The target is a UPF0033 domain-containing protein from an unclassified member of the Pelagibacteraceae, and the sequence used here may be a single domain of it. Its binding site spans two loops and the adjoining helices, where acidic and basic side chains lie among hydrophobic ones.

Target sequence: MKKKEIKHLDTKGYECPIPVLKTKKYIKNLEKNSIIHIESDDKLSEYDFKNFCNENNYNLLSVNKINNIIHIKIKI

Starting antibody Fv: VH: EVQLVQSGAEVKKPGASVKVSCKASGYTYTTYMTHWVRQAPGQGLEWIGGIAPEVGIPVYRRKFQGRVTMTADTSTSTVYMELSSLRSEDTAVYYCARSILRFSLGVWGQGTLVTVSS VL: DVQVTQSPSSLSASVGDRVTITCRSSQSLSLGGGMFITSWYLHKPGKAPQLLIYEEKNRASGVPDRFSGSGSGTDFTLTISSLQPEDFATYYCMQKGVETITFGQGTKVEIK

Every structure here is a computed model, and every binding outcome is a prediction from such models, not a measurement. Numbering runs sequentially along each chain. H: and L: mark the binder's heavy and light chains, and unprefixed residues belong to the target. Each variant is built on and compared with the working design, the best so far.

We begin with H:M33N in CDR-H1. H:Met33 rests against Glu15, Pro17 and Ile18, and its backbone hydrogen-bonds to Glu15. Against the starting design, predicted binding is about equivalent, so methionine stays. Asparagine gives up Pro17 and Ile18 but hydrogen-bonds to Glu15, as H:His35 now does, while H:Val59 reaches Pro17 and L:Lys96 meets Glu15. These gains may offset the lost hydrophobic contact.

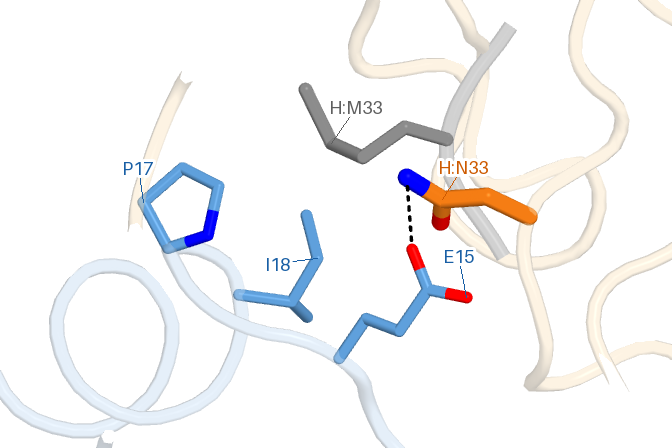
H:M33N beside Glu15, Pro17 and Ile18, with the old side chain gray, the new one orange and target residues blue. Throughout, dashed lines are the polar contacts of just the one model drawn; the text follows the consensus of the predictions, so the two can differ.

H:T31S trims a CDR-H1 threonine that touches Tyr14 and hydrogen-bonds to the Gly13 backbone. With serine present, the binder's hold is expected to stay much the same, and the mutation is set aside. Serine keeps the Tyr14 contact without the hydrogen bond, suggesting that this bond contributes little.

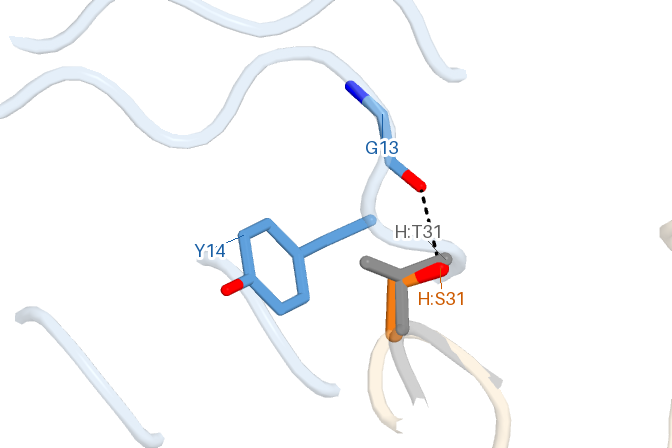
H:T31S with Gly13 and Tyr14.

L:E55L replaces a CDR-L2 glutamate that only grazes Lys43. What it produces is weaker predicted binding, so glutamate remains. The variant cannot be placed reliably on the target, and so faint an original contact does not explain the loss.

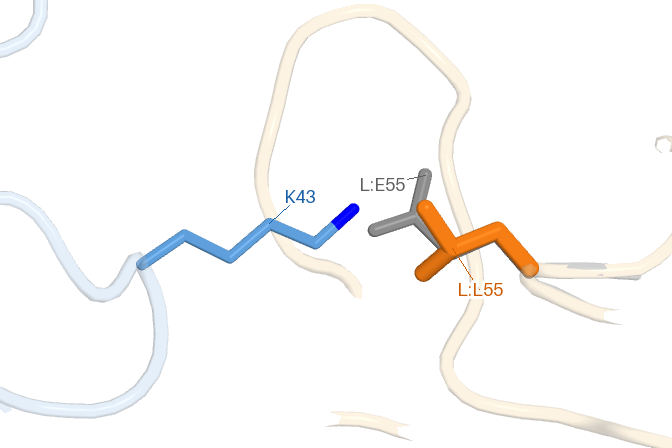
L:E55L near Lys43, overlaid on the working design's pose.

L:K96M changes a CDR-L3 lysine that hydrogen-bonds to the Cys16 backbone. The prediction marks this variant as affinity-lowering, and it is dropped. Its binding geometry is uncertain, but methionine lacks the amino group that donates lysine's hydrogen bond, a plausible cause.

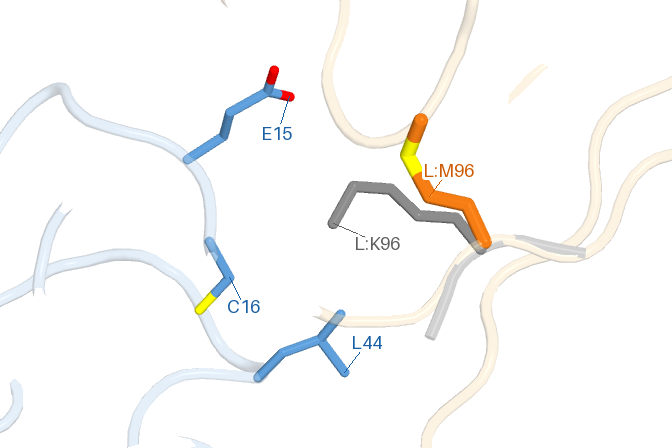
L:K96M overlaid on the working design's pose, with Glu15, Cys16 and Leu44.

H:T31K and L:G97M come together. H:Thr31 contacts Gly13 and Tyr14, while L:Gly97 in CDR-L3 just brushes Leu44. Relative to the working design, computed binding is about level, and neither is kept. The lysine lies against Gly13 without a hydrogen bond, and the methionine skims the target's Glu55. Elsewhere, H:Arg102 gains a salt bridge to Asp42 and L:Val98 meets Asn51, so gains and losses may cancel.

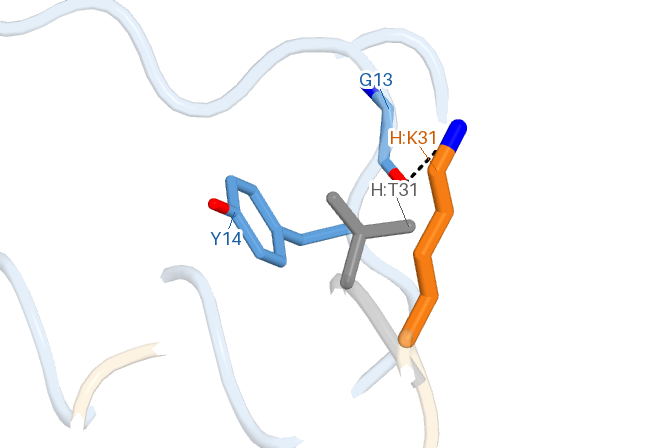
H:T31K with Gly13 and Tyr14.

H:R102S removes a CDR-H3 arginine that touches Gly13 and engages Asp41 through packing, a salt bridge and a hydrogen bond to its backbone. With serine in place, the modelled hold is roughly unchanged, and arginine stays. Serine makes no lasting contact, but H:Phe103 reaches Glu15 and the L:Gly33 backbone bonds to Tyr47. These may compensate, and salt bridges often yield little net energy because both charges must shed water to pair.

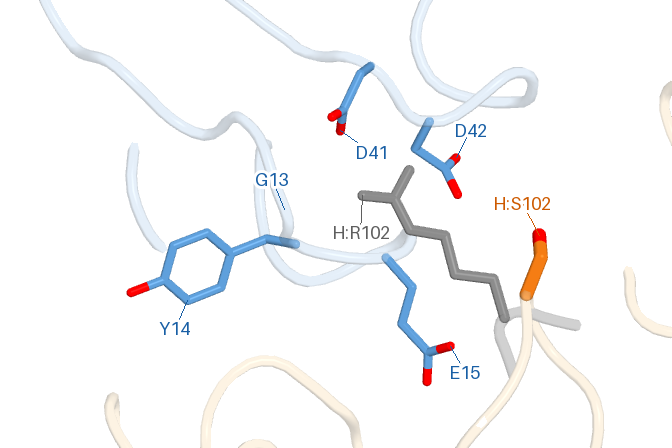
H:R102S among Gly13, Tyr14, Glu15, Asp41 and Asp42.

The next variant pairs L:M35I with L:V98M. L:Met35 in CDR-L1 sits against Leu44 and Tyr47, and L:Val98 against Tyr47 and Asp48. What the pair produces is essentially unaltered predicted binding, so it is not carried forward. Both new residues keep the same partners, while H:Val55 gains contact with Lys22 and a backbone hydrogen bond to Lys25. The surface around Tyr47 seems to accept several hydrophobic shapes.

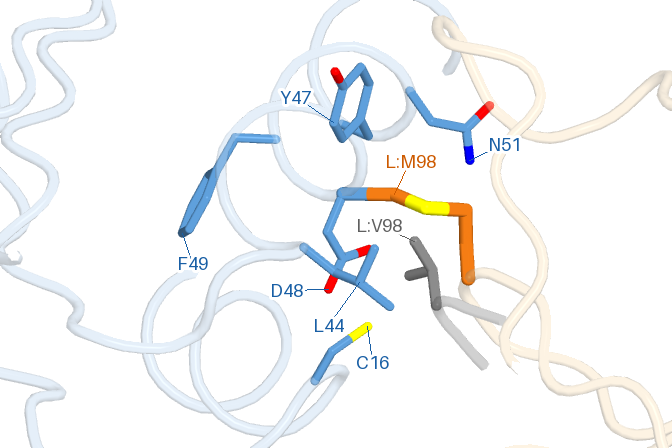
L:V98M with Cys16, Leu44, Tyr47, Asp48 and Asn51.

L:K96L returns to the lysine bonded to the Cys16 backbone. This variant is classed as lowering predicted affinity and is discarded. No dependable model of the complex emerges. Two nonpolar replacements have now fared worse, which supports a role for lysine's hydrogen bond or charge.

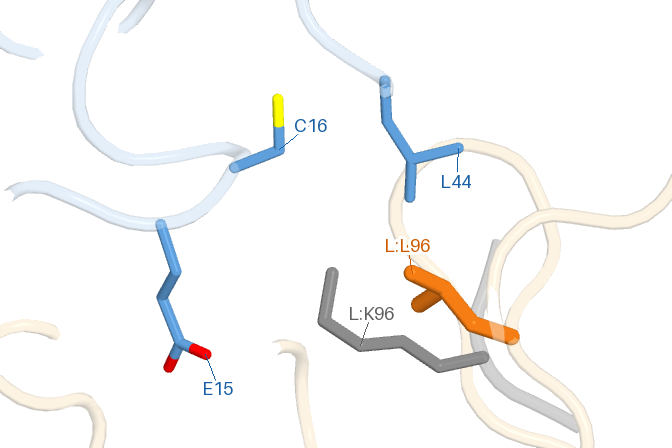
L:K96L overlaid on the working design's pose, with Glu15, Cys16 and Leu44.

L:L31N is tried alongside L:E99Q. L:Leu31 in CDR-L1 has no persistent target contact, while L:Glu99 in CDR-L3 rests on Pro17, close to the likewise negative Asp48. Compared with the working design, predicted binding is better, and both mutations are adopted. Glutamine keeps Pro17 and hydrogen-bonds to Asp48, L:Asn31 finds no regular partner, and H:Val55 gains contact with Lys22. Trading charge repulsion for a hydrogen bond is a reasonable explanation, though neither mutation is tested alone.

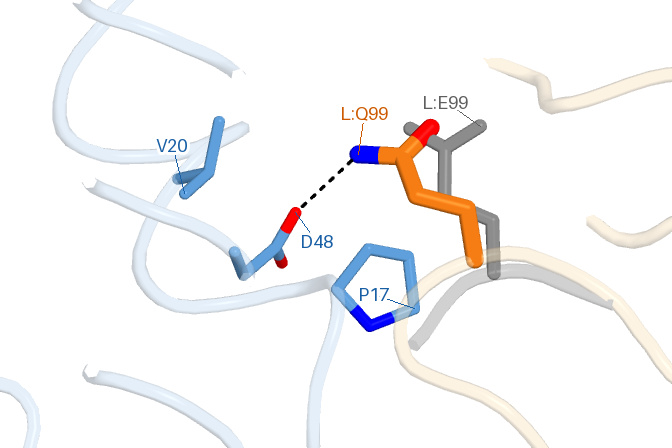
L:E99Q with Pro17, Val20 and Asp48.

H:I57M alters a CDR-H2 isoleucine that leans on Leu21. Given methionine here, the grip is predicted to remain about as it is, so isoleucine is retained. Methionine keeps Leu21 and extends to Lys24, but the extra reach may only repay the cost of ordering a more flexible side chain.

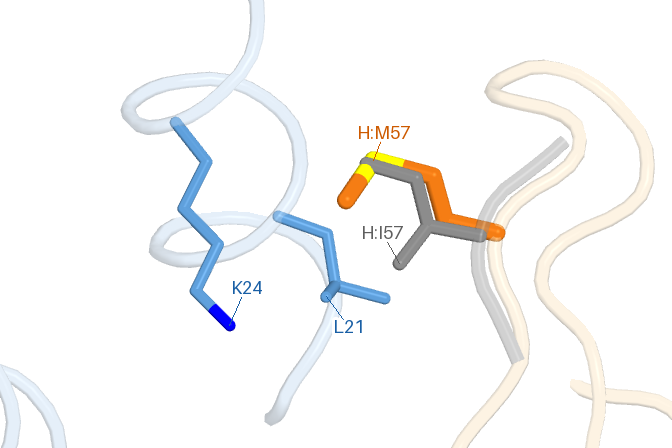
H:I57M with Leu21 and Lys24.

H:A52S adds a hydroxyl to a CDR-H2 alanine that contacts Ile18. What this produces is tighter predicted binding, and serine joins the working design. It touches the same Ile18 and forms no new hydrogen bond to the target, so the contacts leave the gain unexplained.

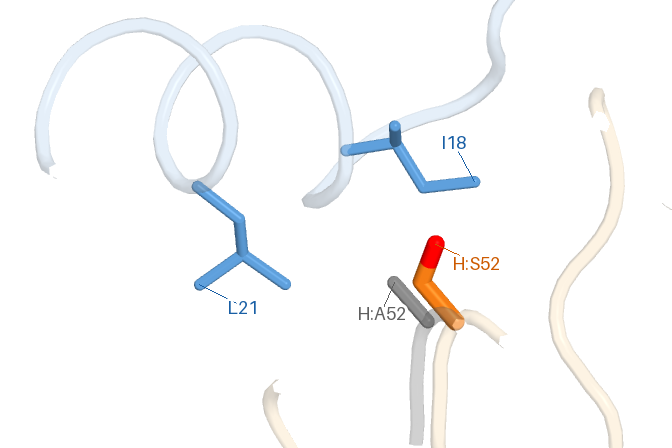
H:A52S with Ile18 and Leu21.

H:F103Y adds a hydroxyl to a CDR-H3 ring that currently lies against Asp42 and Lys43. The prediction labels this variant affinity-enhancing, and it is carried forward. Tyrosine keeps both contacts, reaches Leu44, and hydrogen-bonds to Asp42 and the Lys43 backbone. H:Arg102 also gains a salt bridge to Asp42, while L:Val98 loses Leu44. The hydroxyl probably helps by satisfying polar groups in this loop while the ring preserves its packing.

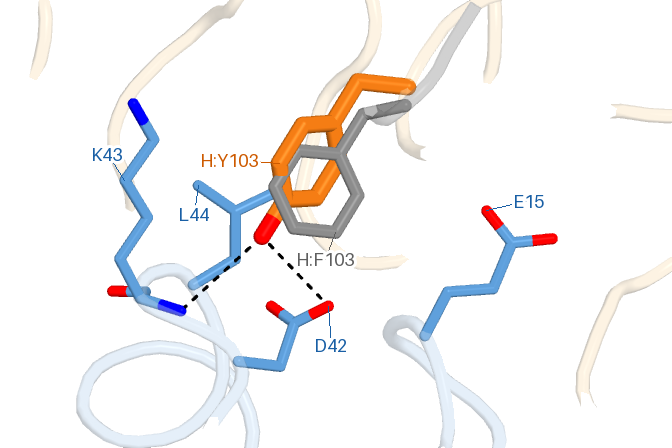
H:F103Y with Glu15, Asp42, Lys43 and Leu44.

L:E55R reverses the charge of L:Glu55, which by now forms a salt bridge with Lys43. Against the working design, computed binding is about equivalent, and glutamate stays. Arginine has no stable target contact, and H:Tyr103 loses its packing against Lys43. The salt bridge thus appears dispensable. Given the leucine result, polarity may matter more here than the sign of the charge, although the two variants have different backgrounds.

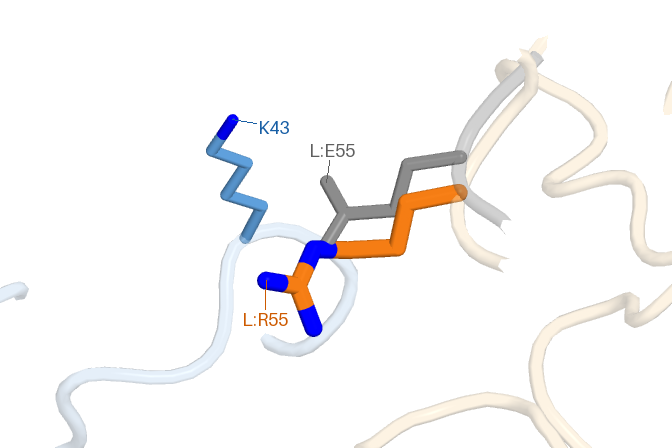
L:E55R near Lys43.

L:M35Y puts an aromatic ring where methionine meets Leu44 and Tyr47. With tyrosine present, the hold is expected to be much as before, so the working design is unchanged. The ring makes only glancing contact with Leu44, which suggests that close packing at this position is not essential.

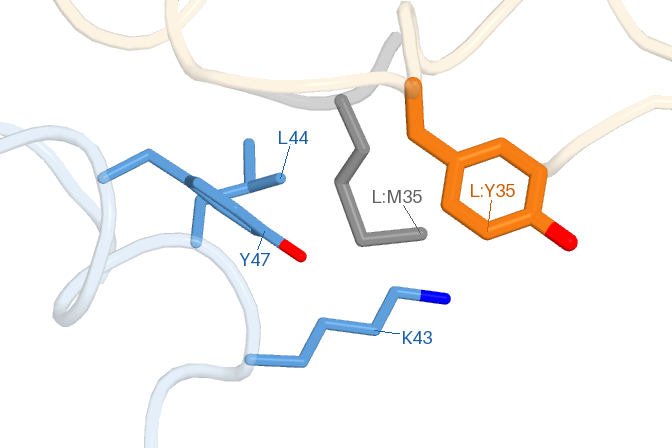
L:M35Y with Lys43, Leu44 and Tyr47.

H:E54K is combined with L:V98I. H:Glu54 in CDR-H2 touches and hydrogen-bonds to Tyr14 and forms a salt bridge with Lys22, while L:Val98 contacts Cys16, Tyr47 and Asp48. What the pair produces is far weaker predicted binding, and it is rejected. H:Lys54 scarcely reaches Tyr14, and L:Ile98 keeps Tyr47 and Asp48 but loses Cys16.

Nearby contacts shift too. H:Tyr32 leaves Glu15, and H:Met33 loses Pro17 and trades its hydrogen bond to Glu15 for packing, while H:Thr31 bonds to Gly13 and H:Val55 meets Tyr14. Placing a positive charge near Lys22 is a likely cause of the drop, but the two mutations' effects cannot be separated.

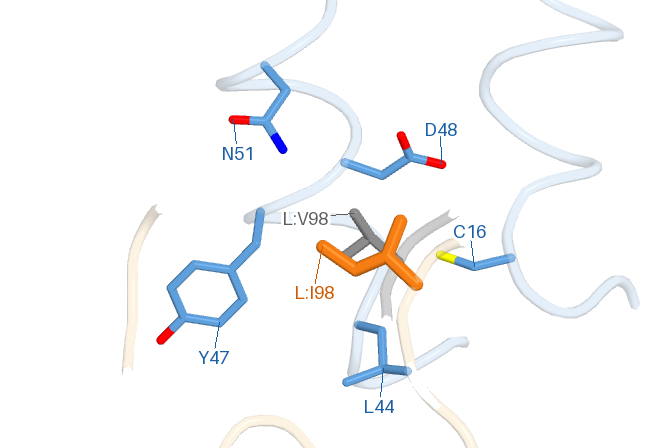
L:V98I with Cys16, Leu44, Tyr47, Asp48 and Asn51.

H:R102K exchanges one basic residue for another. The arginine now touches Glu15 and Asp42, bonds to the Asp41 backbone and forms salt bridges with both aspartates. The variant is predicted to be roughly affinity-preserving, and arginine remains. Lysine only brushes Glu15. H:Tyr103 gains contact with Glu15, H:Met33 loses its hydrogen bond there, and L:Gln99 leaves Pro17. As with serine, the result implies that arginine's many contacts add little net strength.

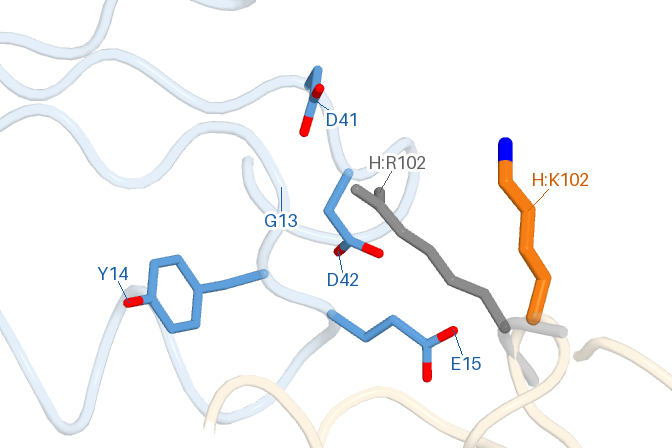
H:R102K among Gly13, Tyr14, Glu15, Asp41 and Asp42.

The best design overall carries H:A52S, H:F103Y, L:L31N and L:E99Q. Its predicted binding is far better than that of the start, and its interface is modelled with confidence.

Final design: VH: EVQLVQSGAEVKKPGASVKVSCKASGYTYTTYMTHWVRQAPGQGLEWIGGISPEVGIPVYRRKFQGRVTMTADTSTSTVYMELSSLRSEDTAVYYCARSILRYSLGVWGQGTLVTVSS VL: DVQVTQSPSSLSASVGDRVTITCRSSQSLSNGGGMFITSWYLHKPGKAPQLLIYEEKNRASGVPDRFSGSGSGTDFTLTISSLQPEDFATYYCMQKGVQTITFGQGTKVEIK

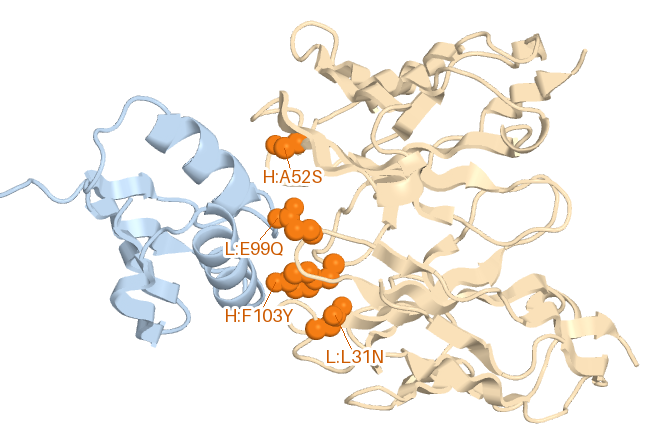
The final complex, with the target pale blue, the binder pale orange and the side chains that differ from the start as orange spheres.

For this target, the predictions favor well-matched polar groups around a hydrophobic patch, where H:Met33, H:Val55, H:Ile57 and H:Val59 together cover Pro17, Ile18 and Leu21. They prefer tyrosine at H:103 to bond with Asp42 and Lys43, serine at H:52 beside Ile18, and lysine at L:96 facing the Cys16 backbone. On the evidence of paired mutations, they also favor a neutral amide at L:99 next to Asp48 and an acid at H:54 by Tyr14 and Lys22. There is more latitude at H:31, H:33, H:57, H:102 and L:35, where the replacements tried change little. The predictions argue against nonpolar residues at L:96, leucine at L:55, the pairing of H:Lys54 with L:Ile98 and, more tentatively, like charges facing Asp48 or Lys22.